The target is a helix-turn-helix transcriptional regulator from Burkholderiaceae.

Target sequence: MLLRKAFGLSVSSERKARNLTQAELAELANVHLSALSALERGLRPANMDTMETVSKALGVPLSILFRRAEDLLETNPSR

Starting antibody Fv, numbered sequentially along each chain: VH: DVQLKQSGSSLVQPSQSLSVTCTVSGFSLTSYYFHWVRQSPGKGLEWLGVILKQGFTKYNAAFISRLSITKDNSKSQVFFKMNSLQARDTAIYYCARDDGSTISPLILHYWGQGTSVTVSS VL: DIQVTQTPSSLSASLGGKVTITCKTSQDFYNHVAWYQHKPGKGPRLLIHYGNNLEPGIPSRFSGSGSGRDYSFSISNLEPEDIATYYCLQAGPYKTFGGGTKLEIK

Structure prediction before any mutation:
């Protein structure tokens, strides 16, 4: 599993735990819905500014989102 | 100059509806979210719901079946409606601006003056 | 749903003393916890946001601390104006208040 996929899953998990749709989180983070969808699916690299705004909109520190992503990589290793 | 001005106090009969209008000034309604919070003698402060910038709403699960928050950006007004009021709904109802523009949903600096609602027999 | 447990529900203390109120959340909100003062006939007043950030114009005798699921709020050098009900708030996208703490000064 690539890191961007694991990060996207971490974001998706925290969003769902907060009972937020992608459209609602996109508004909270001031990003386009298509950009959030691509981020959660790991389809393209996200820039650090987008990661920061999504982190703040969720109320989850970016370090914690990455820690959870790294935990996923440890249980689903590839390359 | 940021102001939130609520409609006046109400006396409501059991099973009837409450409507409260929050009129804002000093800023654009489209730039912020708005929360409704009530204070009751038995439960203190309770969060009721929020309307987001684009009009998405989220409600406290205990109220979702009887609560509606809407807004009119052209009139700078947020509307609160709650149906089927009972004695336990006697409270002061507040609108509040959330400064969560992307980074700070923690800050409810600006509150309306409150609307006292009494549900009588 | 998110549960916020605030203790004690009331307390009484002497002028010049110190009190501490605790707030426990059912989930980790990563310091997205705020503290409000509420007096009869007035709207709630934000004292502290993000766990420990004192709002402008609030005296430094008010303080907050904590992390994870456990947060504390303290008032030192108690003054008569501090008679109020105090609430913690989980201040994520959805707001959940604690049950409140009535403070009396004897």
């Amino acid at each position: 599993m690539l890191l961007r996929k694991a990060f996207g899953l971490s974001v998706s998990s925290e969003r769902k735990a907060r009972n937020l749709t992608q459209a609602e989180l996109a508004e909270l983070a001031n990003v386009h819905l298509s950009a959030l969808s691509a981020l959660e699916r790991g389809l393209r690299p996200a820039n650090m500014d987008t990661m920061e705004t999504v982190s703040k909109a969720l109320g989850v520190p970016l370090s914690i989102l990455f820690r959870r992503a790294e935990d996923l990589l440890e249980t689903n290793p590839s390359r | 100059d940021v102001q939130l001005k609520q409609s006046g106090s109400s006396l409501v009969q059991p099973s009837q509806s409450l409507s409260v209008t929050c009129t804002v000034s000093g800023f654009s309604l489209t730039s912020y979210y708005f929360h409704w919070v009530r204070q009751s003698p038995g439960k203190g402060l309770e969060w009721l719901g929020v309307i987001l910038k684009q009009g998405f709403t989220k409600y406290n699960a205990a109220f979702i079946s009887r609560l509606s928050i809407t807004k009119d950006n052209s009139k700078s007004q947020v509307f609160f409606k709650m149906n089927s009021l009972q004695a336990r709904d006697t409270a002061i109802y507040y609108c509040a601006r959330d400064d969560g523009s992307t980074i700070s949903p923690l800050i409810l600096h600006y509150w309306g003056q409150g609307t006292s609602v009494t549900v009588s027999s | 749903d998110i549960q916020v447990t605030q203790t004690p529900s009331s307390l009484s203390a002497s002028l010049g003393g110190k009190v501490t109120i605790t707030c426990k959340t059912s989930q980790d909100f990563y310091n997205h916890v705020a503290w409000y003062q509420h007096k009869p006939g007035k709207g709630p007043r934000l004292l502290i946001h993000y766990g420990n950030n004192l709002e402008p114009g609030i005296p430094s005798r008010f303080s907050g601390s904590g992390s994870g699921r456990d947060y504390s709020f303290s008032i030192s050098n108690l003054e008569p104006e501090d008679i109020a009900t105090y609430y913690c708030l989980q201040a994520g996208p959805y707001k959940t208040f604690g049950g409140g703490t009535k403070l009396e000064i004897k």

All structures and binding effects here are computed estimates that only experiments could confirm.

## Candidate 1: heavy 103

Q: If we introduce heavy I103->Y, should we expect the binder to improve?

A: No, expect a decline, so the starting design remains the current lead. In CDR-H3, I103 only grazes target K56. With tyrosine, the complex has no reliable pose, perhaps because the large ring is hard to accommodate.

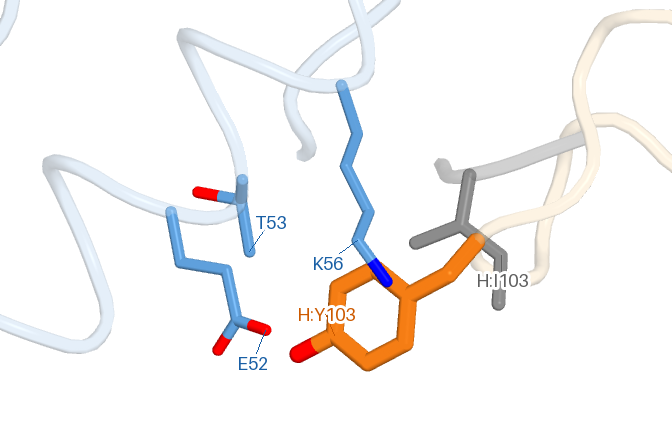
Heavy I103->Y, with the old side chain gray, the new one orange, and target E52, T53 and K56 blue. The close-ups each come from a single predicted structure, whose polar contacts are dashed; only those that persist from model to model count as bonds in the text.

## Candidate 2: heavy 57

Q: Would heavy T57->S help or hurt the interaction?

A: Neither, really, by prediction, and it is not kept. T57 in CDR-H2 brushes target E24, while serine makes no lasting contact. The missing methyl group seems to matter little.

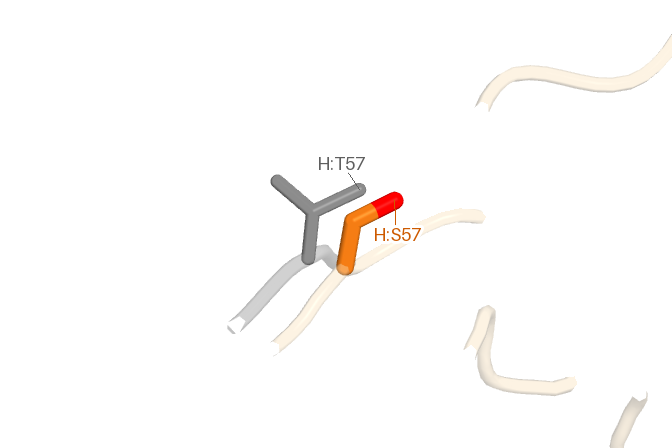
Heavy T57->S, with no target residue close enough to draw.

## Candidate 3: light 94

Q: How would you characterise the impact of light Y94->R on the bound state?

A: The modelled bound state is destabilised, so Y94 stays. This CDR-L3 ring rests against target L20, whereas the arginine variant cannot be placed with confidence. A flexible, charged side chain is probably a poor partner for that leucine.

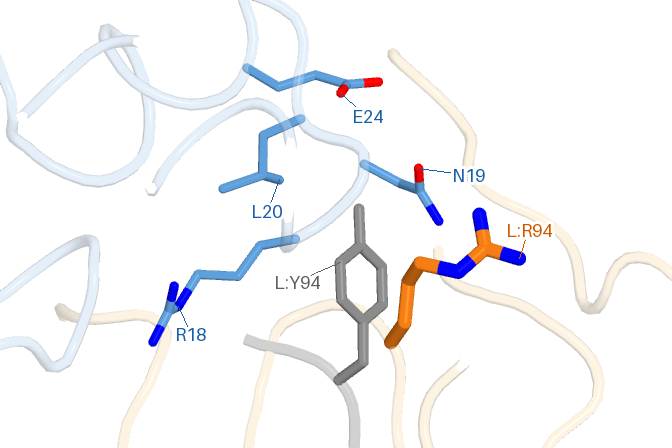
Light Y94->R near target R18, N19, L20 and E24.

## Candidate 4: heavy 109

Q: True or false: heavy H109->A would cost the binder some of its binding.

A: True, a loss is predicted, and H109 stays. This CDR-H3 histidine has no persistent target contact, yet alanine leaves the pose uncertain. Contacts do not explain this, though the histidine may support the loop's shape.

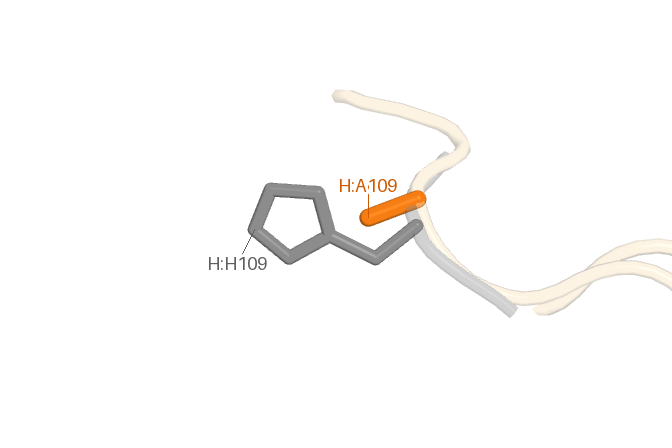
Heavy H109->A laid onto the earlier pose, with no target residue within drawing range.

## Candidate 5: heavy 58 and light 30

Q: Should we expect an improvement from heavy K58->R/light Y30->L?

A: No, expect a steep decline, and neither is kept. Heavy K58 in CDR-H2 lies against target E24, forms a salt bridge with it, and hydrogen-bonds to the target N19 backbone. Light Y30 in CDR-L1 covers target V60, P61 and I64 and hydrogen-bonds to target R68.

The variant has no dependable pose. Arginine keeps the charge but changes its geometry, while leucine lacks tyrosine's ring and hydroxyl. Either or both could be responsible.

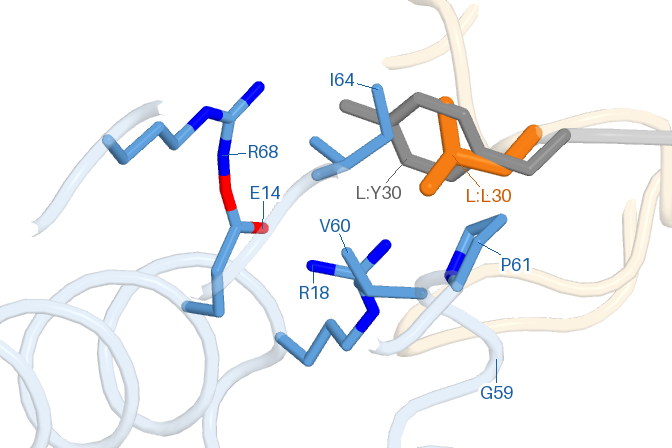
Light Y30->L laid onto the earlier pose, near target V60, P61, I64 and R68.

## Candidate 6: heavy 52

Q: Does heavy L52->F help or hurt the interaction?

A: It is predicted to help, and this candidate becomes the current lead. L52 in CDR-H2 sits against target E27 and L28. Phenylalanine keeps both contacts and also reaches target E24, so its broad ring plausibly covers this helix face more fully.

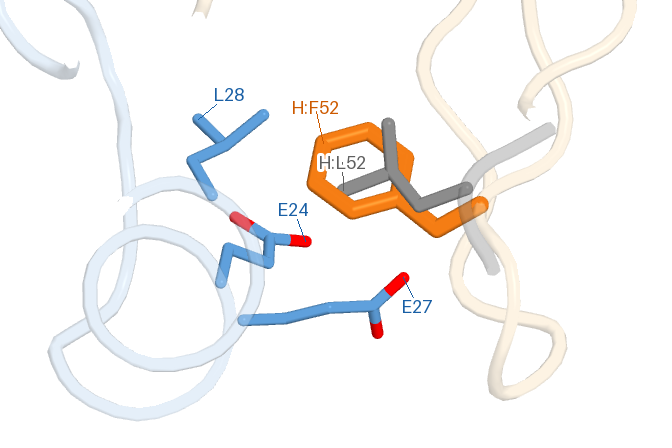
Heavy L52->F beside target E24, E27 and L28.

## Candidate 7: heavy 52 and 102

Q: What does heavy F52->V/T102->Y do to the bound state?

A: It is predicted to destabilise it greatly, and the current lead stands. F52 contacts target E24, E27 and L28, while T102 in CDR-H3 skims target L28, K56 and A57. No convincing pose emerges for the variant. Valine may be too short or tyrosine too bulky, but their effects cannot be separated.

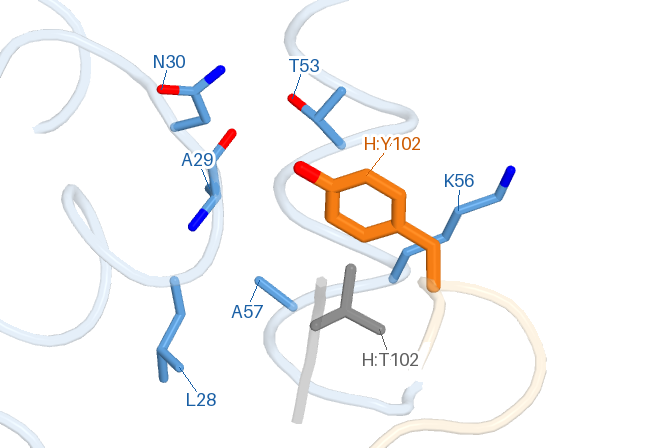
Heavy T102->Y laid onto the earlier pose, near target L28, A29, K56 and A57.

## Candidate 8: heavy 103

Q: True or false: heavy I103->G would weaken binding.

A: False; predicted binding is about the same, and the current lead keeps I103. The isoleucine now nestles against target L28, A57 and L58, whereas glycine only brushes L28 and A57. That packing appears dispensable: removing the side chain is tolerated here, although enlarging it to tyrosine hurts the starting design.

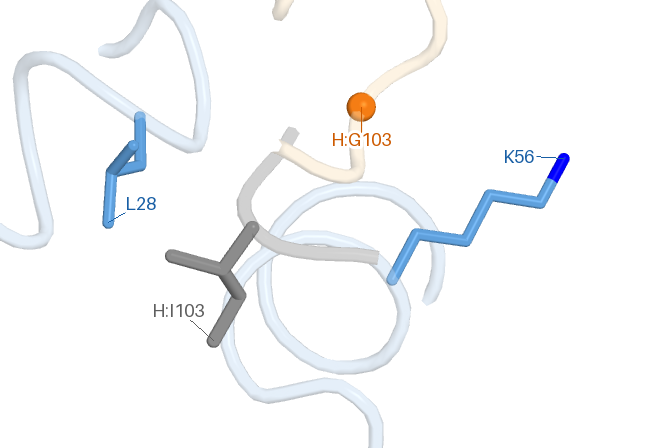
Heavy I103->G near target L28 and K56, with the old binder laid onto the new pose.

## Candidate 9: heavy 53

Q: If we introduce heavy K53->R, should the binder improve?

A: No, a decline is expected, so the current lead is unchanged. K53 in CDR-H2 hydrogen-bonds to target E27 through its own backbone. Arginine keeps that bond and adds packing, a salt bridge and a hydrogen bond to the backbone, all with E27. Light P93 also gains contact with target L28. These richer contacts do not explain the decline.

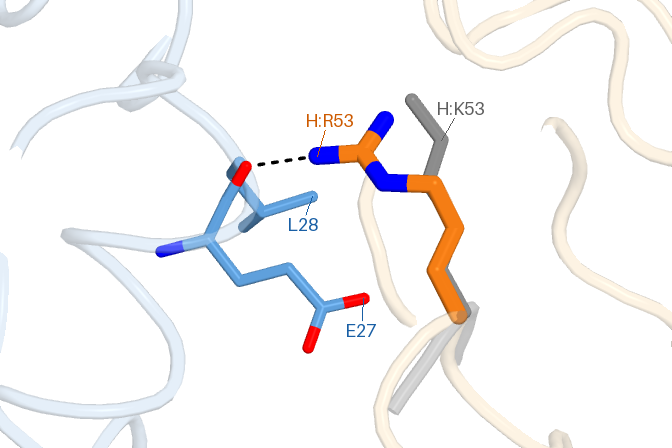
Heavy K53->R beside target E27 and L28.

## Candidate 10: heavy 53 and light 92

Q: Would heavy K53->R/light G92->Q help or hurt?

A: Help, by prediction, and both mutations enter the current lead. Heavy R53 again extends lysine's backbone bond into a fuller grip on target E27. In CDR-L3, light G92 has no stable contact, but glutamine reaches out to hydrogen-bond with target R18. Since R53 alone fares worse, the gain points to Q92, although whether it needs R53 alongside is untested.

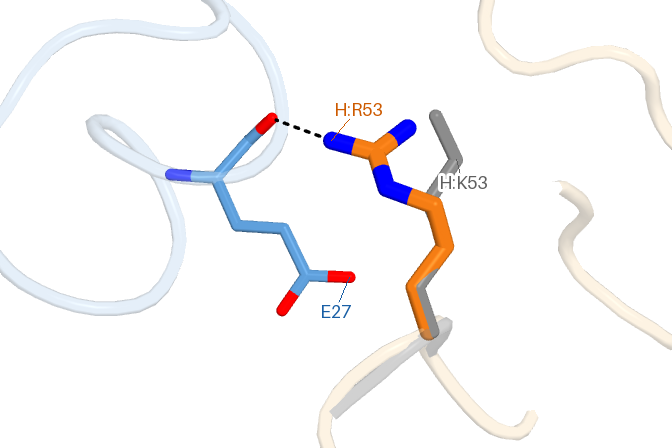
Heavy K53->R beside target E27.

## Candidate 11: heavy 56 and 100

Q: How would you characterise the effect of heavy F56->L/G100->D on the bound state?

A: The computed bound state is destabilised, and both are dropped. F56 in CDR-H2 lies on target A23 and E24; leucine contacts those and E27 too. G100 in CDR-H3 grazes target L28, while aspartate finds no steady partner.

Elsewhere, heavy Y33 and light H32 gain hydrogen bonds to the target backbone at L28 and G59, respectively, but target E27 loses its packing with heavy Y33 and its bond to the heavy Q54 backbone. The cost could lie in this rearrangement, the lost ring or the added charge.

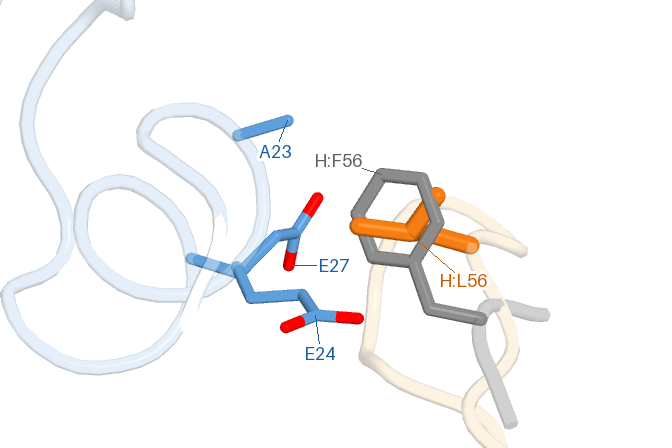
Heavy F56->L beside target A23, E24 and E27.

## Candidate 12: light 30

Q: True or false: light Y30->S would cost the binder some of its hold on the target.

A: True, a large loss is predicted, so Y30 stays. Tyrosine spans target V60, P61 and I64 and hydrogen-bonds to target R68; serine leaves the pose unresolved. A small polar residue presumably cannot cover this hydrophobic patch, and losing Y30 may also contribute to candidate 5's result.

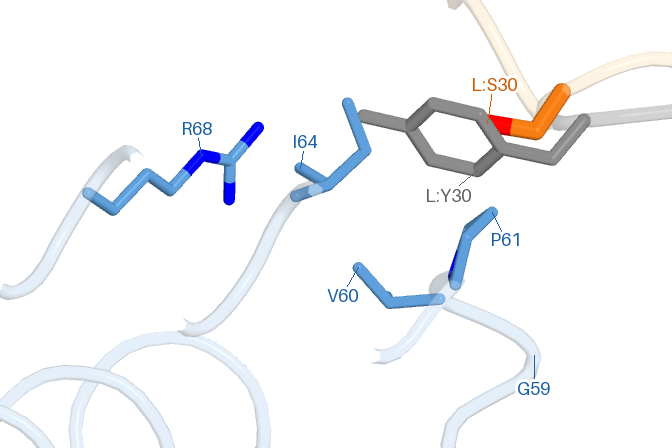
Light Y30->S laid onto the earlier pose, near target V60, P61, I64 and R68.

## Candidate 13: light 93

Q: With light P93->I, should we expect a better binder?

A: Yes, a large improvement is expected, and this becomes the current lead. P93 in CDR-L3 has no consistent target contact at this stage, and isoleucine only just reaches target L28. So slight a contact hardly explains the gain. Replacing proline may let the loop settle more favourably.

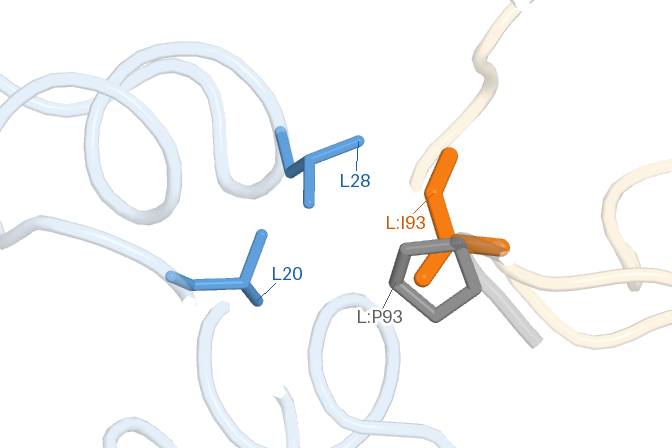
Light P93->I near target L20 and L28.

## Candidate 14: heavy 52

Q: Would heavy F52->Y help or hurt the interaction?

A: Hurt, according to the prediction, so F52 stays. Phenylalanine contacts target E24, E27 and L28, but tyrosine retains only L28. Target E27 also loses its hydrogen bond with heavy Y33 and its packing and salt bridge with heavy R53.

Light Q92 gains a hydrogen bond to target R18, and light I93 settles against target R18 and L20, apparently without compensating. The extra hydroxyl may disturb the heavy chain's fit on the helix.

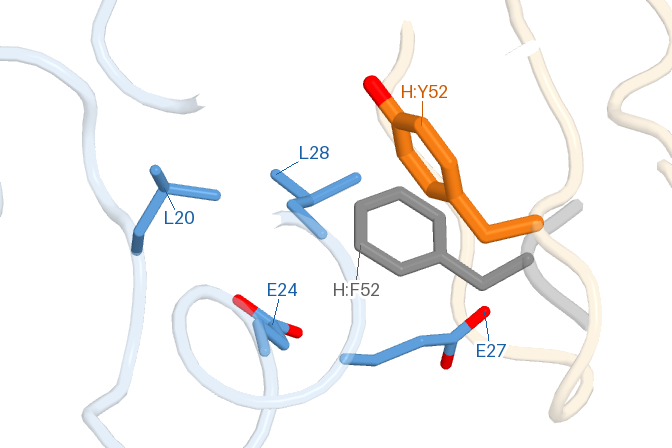
Heavy F52->Y near target L20, E24, E27 and L28.

## Candidate 15: heavy 56

Q: How does heavy F56->R affect the bound state?

A: The modelled bound state is strongly destabilised, and F56 stays. Arginine trades the ring's packing against target A23 and E24 for a salt bridge with target E27. Meanwhile, heavy R53 loses its salt bridge and packing with E27, and heavy Y33 its hydrogen bond to it.

New hydrogen bonds link light Q27 to the target A17 backbone and light Y94 to target E24, but seem insufficient. The arginine probably sacrifices useful packing to compete for an already paired charge.

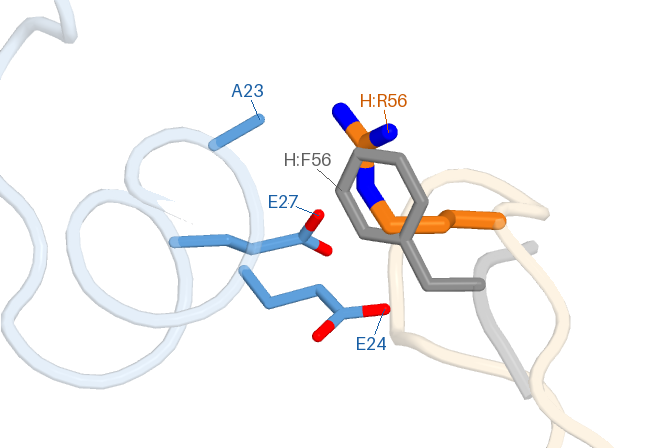
Heavy F56->R beside target A23, E24 and E27.

## Candidate 16: light 93

Q: True or false: light I93->L would cost some binding.

A: False; computed binding is essentially retained, and the current lead keeps I93. Leucine rests against target L28, which isoleucine merely skims. The closer contact brings no clear benefit, suggesting that either aliphatic side chain serves.

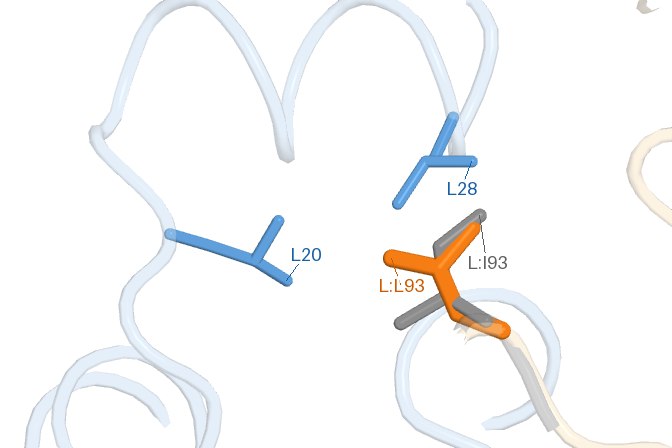
Light I93->L near target L20 and L28.

## What the predictions favour

The best design overall is candidate 13, carrying heavy L52->F/K53->R and light G92->Q/P93->I. It is predicted to bind far better than the start.

Final sequence: VH: DVQLKQSGSSLVQPSQSLSVTCTVSGFSLTSYYFHWVRQSPGKGLEWLGVIFRQGFTKYNAAFISRLSITKDNSKSQVFFKMNSLQARDTAIYYCARDDGSTISPLILHYWGQGTSVTVSS VL: DIQVTQTPSSLSASLGGKVTITCKTSQDFYNHVAWYQHKPGKGPRLLIHYGNNLEPGIPSRFSGSGSGRDYSFSISNLEPEDIATYYCLQAQIYKTFGGGTKLEIK

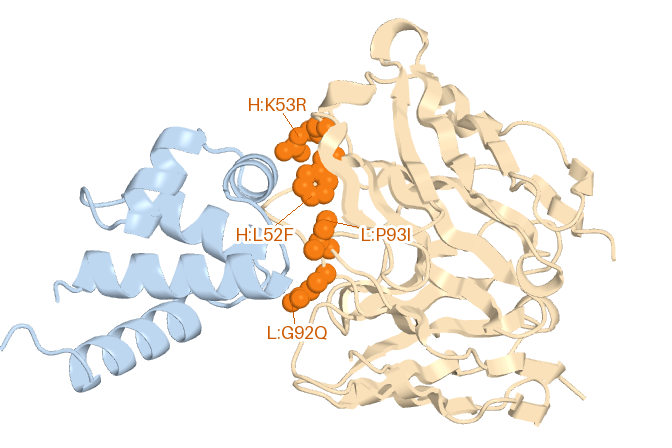
The final complex, with the target pale blue, the binder pale orange and the mutated side chains as orange spheres.

The predictions favour a heavy chain that covers the target helix from A23 to L28 with aromatic rings: Y33, F52 and F56. Around these, heavy K58 pairs with target E24, while heavy R53 and Q54 engage target E27, although R53 is favoured only in company with light Q92.

On the light chain, they favour tyrosine at 30 over target V60, P61 and I64, tyrosine rather than arginine at 94, and isoleucine or leucine at 93. Glutamine at 92 offers a hydrogen bond, which in the final design goes to the target G59 backbone.

They disfavour arginine in place of heavy F56, serine at light 30, tyrosine at heavy 52 or 103, and alanine at heavy 109. Above all, they favour keeping the aromatic packing over trading it for added charge.